User: The target is the tail assembly chaperone from Atopobiaceae.
Target sequence: MARNEKSDFDKLVEEVGTHDHIVIDDGDGNEYTIRYPRAVVRKMESNGTTIDSVQEELAEGTLHGAEQFVKDFVLPGLKSDQPKMTFDEALELWEAIGDKETLISYMSVLFTQGVRAITGNPITESRMKFRLV
Starting antibody Fv, heavy then light chain: VH: DVQLQESGPSLVKPSQTLSLTCSVTGDSLTGPSSSWIRKFPGNRLEYMGYVLFIVFKRYNPSLKSRISITRDTSKNQYYLDLNSVTTEDTATYYCANLRGEYWGQGTLVTVSA VL: DIVLTQSPATLSVTPGNSVSLSCRASQSVDSNLHWYQQKSHESPRLLIKYASTLLSGIPSRFSGSGSGTDFTLSINSVETEDFGMYFCQQNLKGRITFGGGTKLEIK

In silico complex, binder last:
């Protein structure tokens, strides 16, 4: 019997819900925020960064691909709230953080929120109606 | 060291969905990824697709409407679902990490009425 | 998709002789070309990554060369355990494909 089971992505979208940022606590009293507001996403896209390009960087399996991922995807998210963050600082933070699988997944949902809000239906039922005339 | 093992049915009827599980044990230095590859009678290999970090997926275009590869982090498992199978889908199915360094032993799946 | 054409389809060799297996890509894959061996009733085994880098534990009689579109796997002094299938595989931008394979068999 087939199971009615949501995809991993759909589960992640539900977990993220309407949240728009991630807080990283370094255990030493410092907090770092990762955020992908539409202005940041537009700048990232103008530089060639998309979910597909991030996937290609990660799938390369080389130092070059890994560092490009941090430069193209991680750093812009950090610079949203930490505008002085350098690539070297972002790389050092990224190397130290655990559970990168969950973190990358949440970041991917956040990065795509703007597109999904425009092209998809809202999470809550809309009060707006339309008709052909 | 990393070990992968495929599991699932060895016989599937045409038009049904082929569902396989890849179970991963041990530590991986390459990060969480799984690929699915199949070997047809006649020794031809076909790369079916991969999942990387749960959300990054890529499928062979010839399979794109029929294939799904998913990740369950709590069980450290990857799943292959191939819909609407025909006898041409009879093959030995392997899971492997994305870089091809670790492979399961493979499982033969026969599609027959 | 990038098509990898392997030749010859079958190669018969007497143990002790040396052979070369060809893999040609339909477009440049730079050095993102990898070689696998598959013996009867075994899983594929990665031999060479990135055209020429031999994996740990692979005998030094195996070597790889090439870049762009033309690649060669060489086996110096073939041993009886080397018989089986050999596949090339490219991974340009994660768009992975395999070649059709070369069967290496005893003459």
């Amino acid at each position: 019997m087939a199971r009615n089971e949501k995809s991993d992505f759909d589960k992640l979208v539900e977990e993220v819900g309407t949240h728009d940022h991630i807080v990283i606590d370094d255990g030493d009293g410092n907090e770092y925020t990762i955020r992908y507001p539409r202005a940041v996403v537009r700048k990232m896209e103008s530089n060639g960064t998309t979910i597909d390009s991030v996937q290609e960087e990660l799938a390369e399996g080389t130092l070059h691909g890994a560092e490009q991922f941090v430069k193209d995807f991680v750093l812009p998210g950090l610079k949203s709230d930490q505008p002085k963050m350098t690539f070297d600082e972002a790389l050092e933070l990224w190397e130290a953080i655990g559970d990168k699988e969950t973190l990358i997944s949440y970041m991917s949902v956040l990065f795509t929120q703007g597109v999904r809000a425009i092209t998809g239906n809202p999470i809550t039922e809309s009060r707006m109606k339309f008709r052909l005339v | 060291d990393v070990q992968l093992q495929e599991s699932g049915p060895s016989l599937v009827k045409p038009s049904q969905t082929l569902s396989l599980t890849c179970s991963v044990t041990g530590d991986s230095l390459t990060g969480p990824s799984s690929s699915w590859i199949r070997k047809f009678p006649g020794n031809r290999l076909e790369y079916m697709g991969y999942v990387l970090f749960i959300v990054f997926k890529r499928y062979n275009p010839s399979l794109k409407s029929r294939i799904s590869i998913t990740r369950d982090t709590s069980k450290n498992q990857y799943y292959l679902d191939l819909n609407s199978v025909t006898t041409e889908d009879t093959a030995t199915y392997y899971c492997a990490n994305l870089r091809g360094e670790y492979w399961g032993q493979g499982t033969l799946v026969t599609v027959s009425a | 998709d990038i098509v990898l054409t392997q030749s010859p389809a079958t190669l018969s060799v007497t143990p002790g002789n040396s052979v070369s297996l060809s893999c040609r890509a339909s477009q440049s894959v730079d050095s993102n070309l990898h070689w696998y061996q598959q013996k009867s009733h075994e899983s594929p085994r990665l031999l060479i990554k990135y055209a020429s880098t031999l994996l740990s534990g692979i005998p030094s009689r195996f070597s790889g060369s090439g870049s762009g579109t033309d690649f060669t796997l060489s086996i110096n002094s073939v041993e009886t355990e080397d018989f089986g299938m050999y596949f090339c595989q490219q991974n340009l931008k994660g768009r992975i494909t395999f070649g059709g394979g070369t069967k290496l068999e005893i003459k």
The structures and binding outcomes discussed here are all computed; none has been measured. The first candidate combines two mutations, heavy Val55Tyr in CDR-H2 and light Asn91His in CDR-L3. In the starting design, our first reference, Val55 packs against the target's Phe9, and Asn91 only grazes its Ala59. In what direction, if any, would the pair move binding?

Reply: Downward, by prediction, so the starting design stays the reference. (Numbering simply runs along each chain.) Tyr55 reaches more of the target, touching Phe9, Ile51 and Ser108, while His91 has no lasting contact. Nearby, heavy Ile54 loses its contact with the target's Glu101, which may be part of the cost. The contacts don't settle which mutation is responsible.

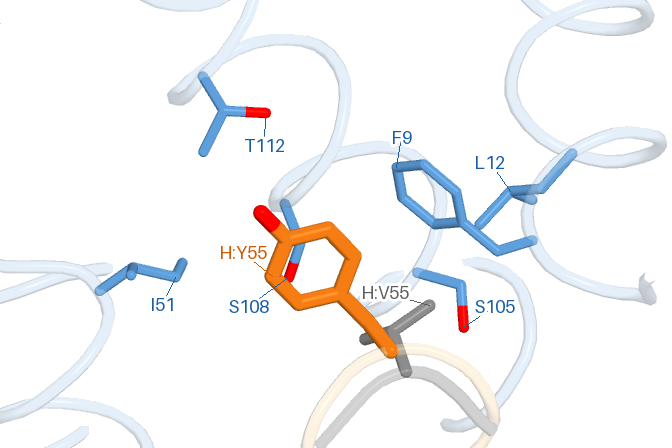
Heavy Val55Tyr near target residues Phe9, Ile51 and Ser108, with the old side chain in gray, the new one in orange and the target in blue. Here and below, any dashes link polar atoms that lie close in one sampled model; some don't hold up in repeat predictions, and the text doesn't count them.

User: Next is a single mutation, heavy Arg99Phe in CDR-H3. Arg99 makes only slight contact with the target's Gly61. Where does this candidate land relative to the reference?

Reply: Above it, according to the model, so Arg99Phe is carried forward into a new reference. Phe99 now rests against the target's Ala59 and Gly61. A plausible reason is that a nonpolar ring suits these small, uncharged residues better than a charged side chain does. Since nothing else changes, the predicted gain belongs to this mutation.

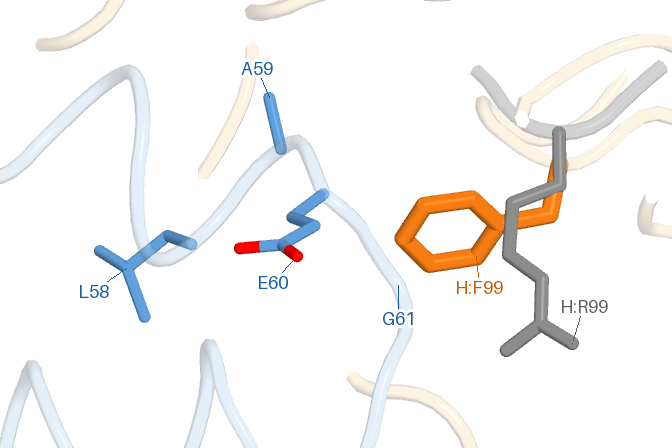
Heavy Arg99Phe beside target residues Ala59, Glu60 and Gly61.

User: Now heavy Tyr50Thr in CDR-H2 with light Lys93Arg in CDR-L3. Tyr50 hydrogen-bonds to the target's Gln55, and Lys93 lies against its Glu56. Does predicted binding get worse or better?

Reply: Much worse, most likely, and the reference is unchanged. Thr50 has no steady contact with the target, whereas Arg93 keeps both its positive charge and its place against Glu56. That makes the loss of Tyr50 the likelier culprit: threonine is smaller and has no ring. The pair was only tried together, though, and hydrogen bonds elsewhere disappear too, including those from light Tyr50 to the backbone of Gly61 and from light Asn91 to the backbone of Ala59.

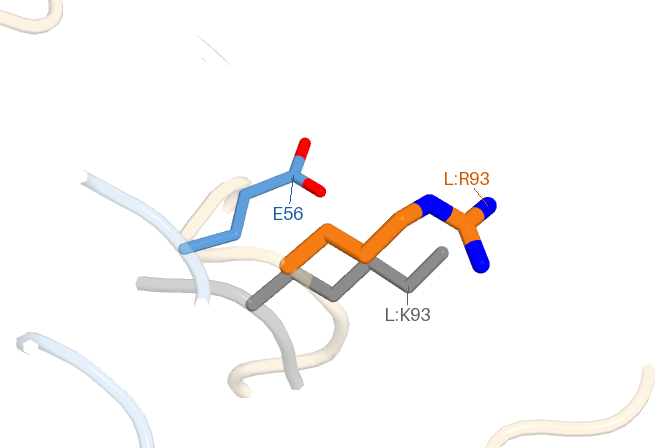
Light Lys93Arg next to the target's Glu56.

User: The next candidate has two neighbouring CDR-H2 mutations, heavy Phe56His and Lys57Tyr. Phe56 packs among the target's Ile51, Val54, Gln55, Leu58 and Ile104. Lys57 hydrogen-bonds to Gln55 through its own backbone. Does this make the binder bind better?

Reply: No, it is predicted to bind far worse, and the reference stands. His56 keeps most of the packing and gains a hydrogen bond to the target's Ser108, but loses contact with Ile104. Tyr57 retains the backbone hydrogen bond. Perhaps the more polar histidine is a poor match for a largely greasy pocket, although Lys57Tyr could share the blame.

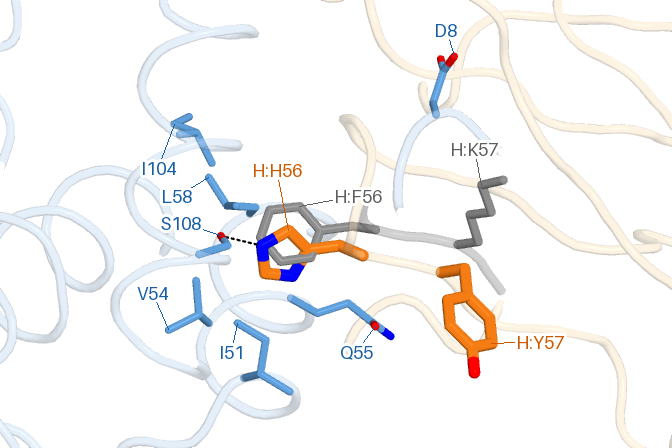
Heavy Phe56His and Lys57Tyr, with target residues Val54, Gln55, Leu58, Ile104 and Ser108.

User: Consider heavy Phe56His again, this time with heavy Phe99Ser in CDR-H3. Phe56 still fills the pocket just described, and Phe99 covers the target's Ala59 and Gly61. Before this goes on the order sheet, does it hurt binding?

Reply: Yes, predicted binding suffers badly, and the reference remains. His56 makes the same contacts as in the previous candidate, again without Ile104. Ser99 holds onto nothing steadily, probably because it is too small and polar to replace the phenyl ring. Both positions lose nonpolar surface, so their separate costs can't be divided.

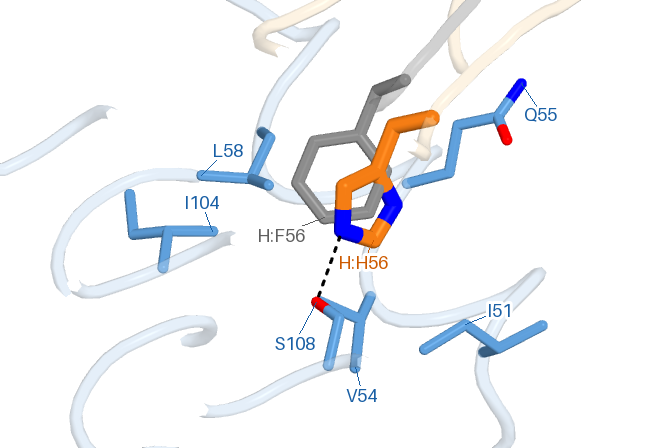
Heavy Phe56His among target residues Ile51, Val54, Leu58, Ile104 and Ser108.

User: What about heavy Tyr50Gln with heavy Phe56Val, both in CDR-H2? Tyr50 has its hydrogen bond to the target's Gln55, and Phe56 its packing from Ile51 to Ile104. Does the binder attach better than before?

Reply: No, it is expected to attach much less well, so the reference doesn't change. The model gives no trustworthy placement for this candidate, so its new contacts can't be described. Both mutations remove an aromatic ring, and valine, though nonpolar, is much smaller than phenylalanine. That fits the drop but doesn't prove its cause.

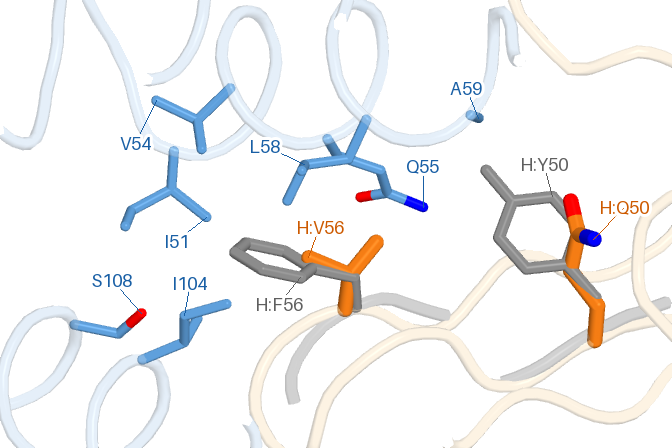
Heavy Tyr50Gln and Phe56Val laid onto the earlier design's pose, near target residues Gln55, Leu58 and Ile104.

User: Then heavy Phe56Tyr with heavy Phe99Thr. The starting contacts are the same: Phe56 in its nonpolar pocket, Phe99 on the target's Ala59 and Gly61. In what direction does binding move?

Reply: Sharply downward in the prediction, and the reference is kept. Tyr56 preserves every packing contact of Phe56 and adds a hydrogen bond to the target's Ser108. Thr99, by contrast, has no steady contact. Losing the ring at 99 is the more visible damage, but the added hydroxyl at 56 may also carry a cost in nonpolar surroundings.

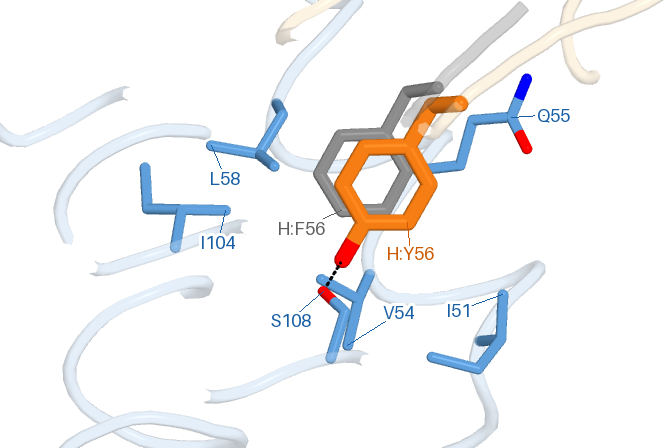
Heavy Phe56Tyr, with target residues Ile51, Val54, Leu58, Ile104 and Ser108.

User: Turning to the light chain: Asn32Leu in CDR-L1 with Ile96Phe in CDR-L3. Asn32 just brushes the target's Glu60, and Ile96 has no steady contact. Where does this candidate land?

Reply: Above the reference, the model suggests, so both mutations are carried forward. Leu32 now packs against the target's Glu60, and Phe96 against its Ala59. Heavy Phe99 also gains contact with Glu60. The likely benefit is extra nonpolar surface around Ala59 and Glu60, but the two mutations' shares are unknown.

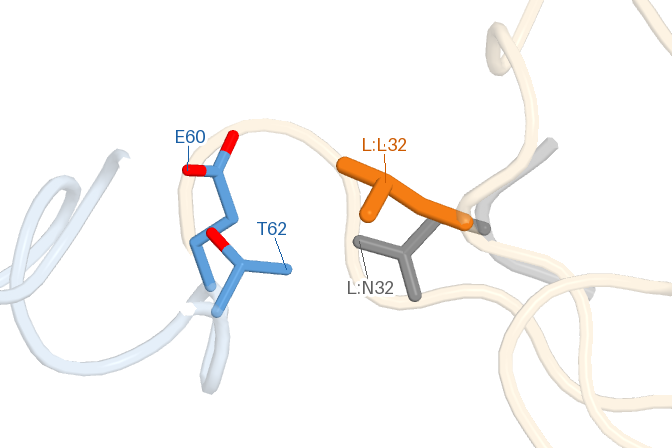
Light Asn32Leu beside target residues Glu60 and Thr62.

User: Next, light Tyr50Lys in CDR-L2 with light Lys93Tyr in CDR-L3. Tyr50 hydrogen-bonds to the backbone of the target's Glu60 and Gly61 and packs on Gly61 and Thr62. Lys93 sits against Glu56. Is binding better or worse?

Reply: Far worse, most likely, and the reference holds. Lys50 keeps a hydrogen bond to the Gly61 backbone and its contact with Thr62, but loses the bond to Glu60 and the packing on Gly61. Tyr93 still touches Glu56, now without a positive charge to complement that acid. Either change could contribute.

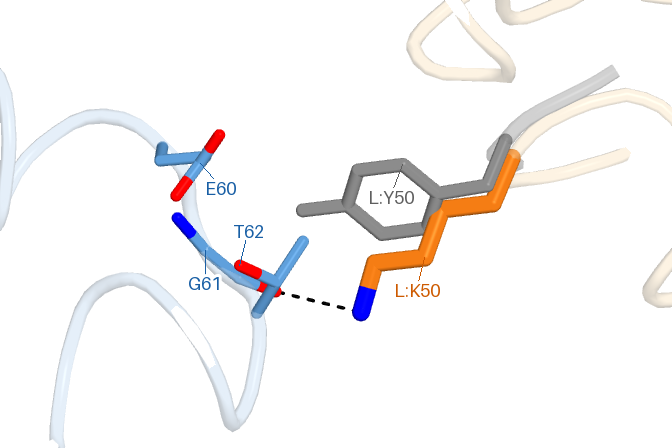
Light Tyr50Lys near target residues Glu60, Gly61 and Thr62.

User: Two more light-chain mutations: Leu32Val in CDR-L1 and Gly94Leu in CDR-L3. Leu32 packs on the target's Glu60, while Gly94 barely meets Glu56 and Ala59. Does this improve binding?

Reply: No, it is predicted to bind far worse, leaving the reference as it was. Leu94 gains packing on the target's Gln55, Glu56 and Ala59, yet the shorter Val32 loses Glu60. Heavy Arg58 also gives up its salt bridge with Glu56. One possibility is that the bulk at 94 disturbs its surroundings, so local contacts are gained at the expense of others.

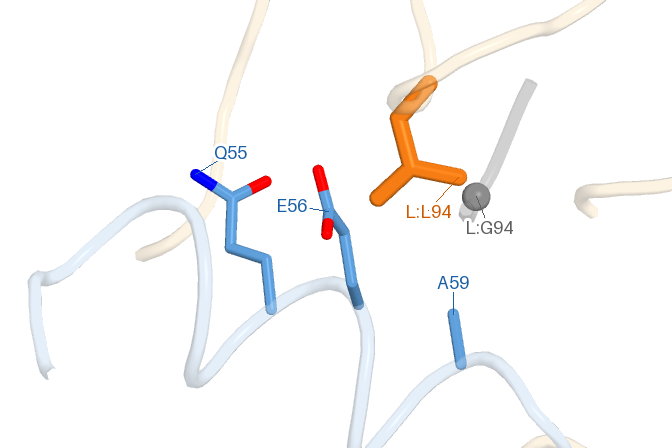
Light Gly94Leu, with target residues Gln55, Glu56 and Ala59.

User: Back to the heavy chain, with Pro32Lys in CDR-H1 and Phe99Trp in CDR-H3. Pro32 packs on the target's Glu101, and Phe99 on Ala59, Glu60 and Gly61. Does this hurt binding?

Reply: No, it is essentially neutral by prediction, so neither mutation is carried forward. Trp99 still covers Ala59 and Gly61, and its side chain adds a hydrogen bond to the Ala59 backbone. Lys32 has no steady contact, despite the acidic Glu101 that proline touched. Trp99 probably succeeds Phe99 well because it too is large and aromatic, though a gain at one site could be hiding a loss at the other.

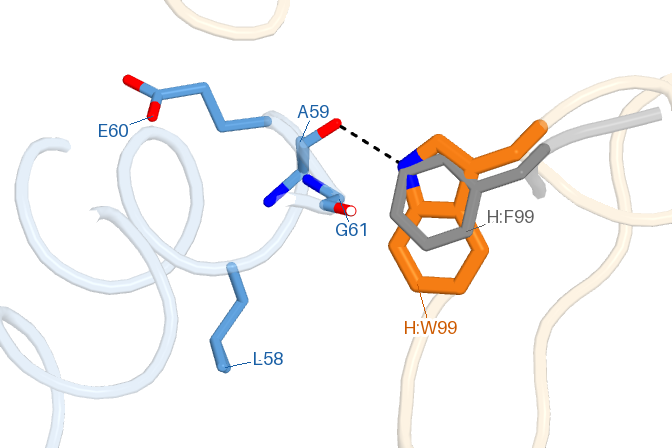
Heavy Phe99Trp beside target residues Ala59, Glu60 and Gly61.

User: Now heavy Arg58Ser in CDR-H2 with heavy Phe99Met. Arg58 forms salt bridges with the target's Asp52 and Glu56, and Phe99 packs on Ala59, Glu60 and Gly61. Does the binder attach better than before?

Reply: No, about as before in the computed ranking, and the reference stays. Ser58 only skims the target's Gln55, and Met99 touches its three neighbours lightly. The contacts alone would suggest a loss, so they don't explain this result. It does hint that Arg58's salt bridges add less than their number implies.

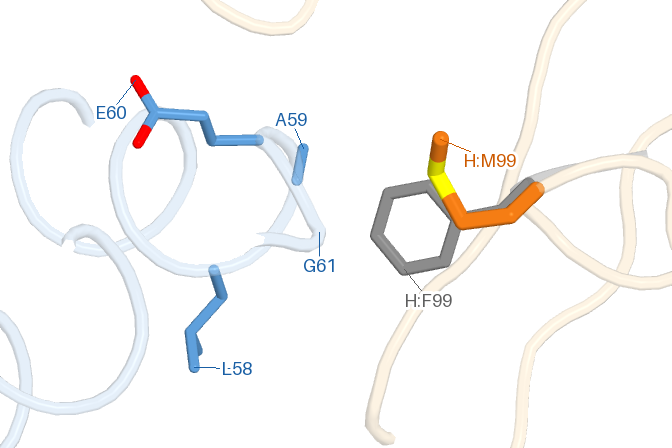
Heavy Phe99Met near target residues Ala59, Glu60 and Gly61.

User: The next candidate joins heavy Ile54Val in CDR-H2 to light Phe96Ala in CDR-L3. Ile54 packs on the target's Asp8, Leu12 and Glu101, and Phe96 on Ala59. Which way does binding go?

Reply: Downward, the model predicts, and the reference is retained. Val54 touches the same three residues, but Ala96 has no steady contact. Heavy Phe99 also loses Glu60, and light Asn91 its hydrogen bond to the Glu60 backbone. The missing ring at light 96 is the clearer suspect, without excluding a small cost from the trimmed side chain at heavy 54.

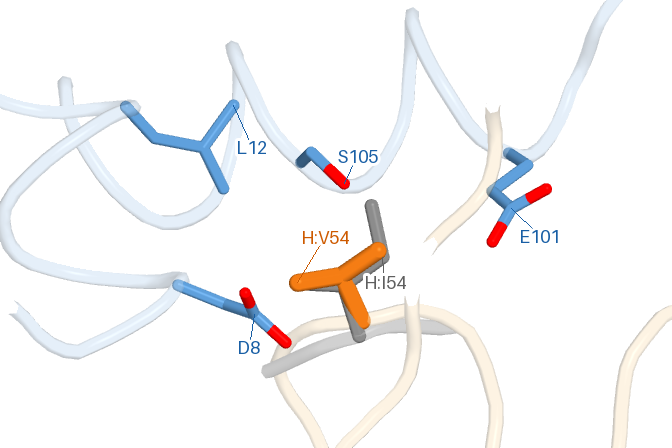
Heavy Ile54Val, with target residues Asp8, Leu12 and Glu101.

User: Consider heavy Leu52Tyr and Arg58Tyr, both in CDR-H2. Leu52 packs on the target's Leu58, and Arg58 has its salt bridges with Asp52 and Glu56. Where does this candidate land?

Reply: Above the reference, as modelled, so both tyrosines are carried forward. Tyr52 still packs on Leu58, while Tyr58 only brushes Gln55. Elsewhere, light Arg95 forms a salt bridge with Glu56, light Lys93 a backbone hydrogen bond to Glu60, and heavy Phe53 a contact with Lys100. Perhaps Arg95 takes over some of the charge pairing that Arg58 gave up, but neither tyrosine can be credited alone.

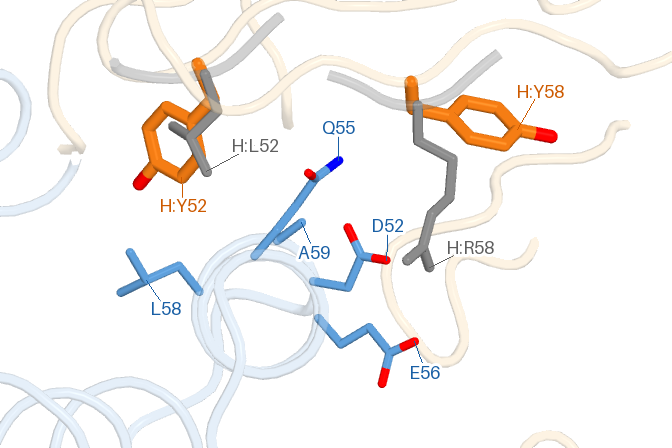
Heavy Leu52Tyr and Arg58Tyr near target residues Asp52, Gln55, Glu56 and Leu58.

User: And heavy Phe53Tyr with heavy Lys57Tyr, again in CDR-H2? Phe53 packs on the target's Lys100, Glu101 and Ile104. Lys57 has a salt bridge with Asp8 and a backbone hydrogen bond to Gln55. Is binding better or worse?

Reply: Worse, most likely, so the reference is unchanged. Tyr53 keeps all of Phe53's contacts, and Tyr57 keeps the backbone hydrogen bond. What vanishes is the salt bridge to Asp8, since tyrosine lacks lysine's positive charge. That is the likeliest reason, though the hydroxyl added at 53 can't be ruled out.

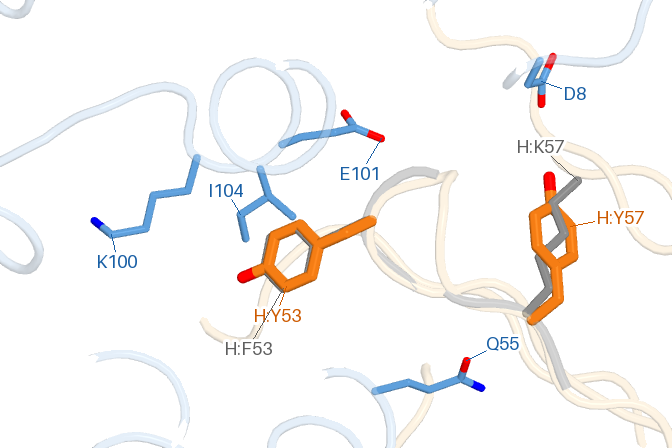
Heavy Phe53Tyr and Lys57Tyr, with target residues Asp8, Gln55, Lys100, Glu101 and Ile104.

User: Which design ranks best overall, and what does it contain?

Reply: The candidate with Leu52Tyr and Arg58Tyr. It carries heavy Leu52Tyr, Arg58Tyr and Arg99Phe, plus light Asn32Leu and Ile96Phe, and is predicted to bind far better than the starting design.
Final design, heavy then light chain: VH: DVQLQESGPSLVKPSQTLSLTCSVTGDSLTGPSSSWIRKFPGNRLEYMGYVYFIVFKYYNPSLKSRISITRDTSKNQYYLDLNSVTTEDTATYYCANLFGEYWGQGTLVTVSA VL: DIVLTQSPATLSVTPGNSVSLSCRASQSVDSLLHWYQQKSHESPRLLIKYASTLLSGIPSRFSGSGSGTDFTLSINSVETEDFGMYFCQQNLKGRFTFGGGTKLEIK

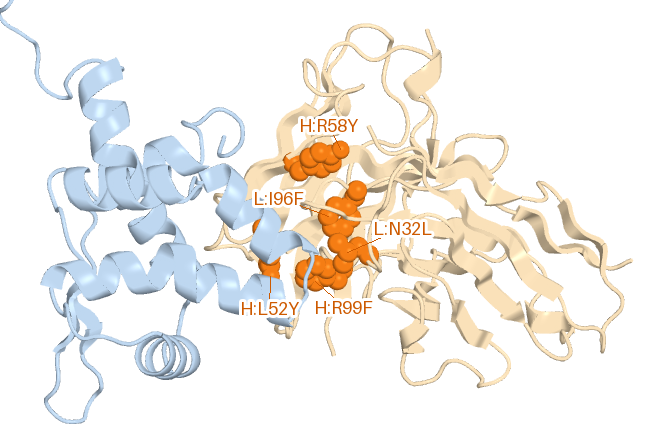
The whole final complex, target in pale blue and binder in pale orange, with the side chains that differ from the start as orange spheres.

User: So what does this target want from a binder?

Reply: The predictions favor a nonpolar core framed by positive charge. At the centre, heavy 56 wants phenylalanine, packed among the target's Ile51, Val54, Leu58 and Ile104. Histidine, valine and tyrosine there all came in much weaker candidates, though always with a second mutation.

Heavy 99 wants a large, mostly nonpolar side chain over Ala59 and Gly61. Phenylalanine beats arginine on its own evidence; tryptophan and methionine appear in neutral pairs, serine and threonine in poor ones. Light Leu32 and Phe96 extend this surface, and reversing the trend with valine or alanine accompanies losses.

Tyrosine looks valuable at heavy 50, facing Gln55, and at light 50, bonding to the backbone of Glu60 and Gly61. Around the edge, positive side chains suit the target's acids: heavy Lys57 near Asp8, heavy Arg71 near Glu101 and light Arg95 near Glu56. Heavy 58 is more forgiving, since arginine isn't essential there.

What to avoid is small or polar replacements in the core, extra bulk at light Gly94, and loss of the charge at heavy 57. Most of these warnings rest on paired mutations, so they are leads rather than rules. More contacts don't guarantee a better prediction either: heavy Val55Tyr and light Gly94Leu both gained contacts in candidates that ranked lower.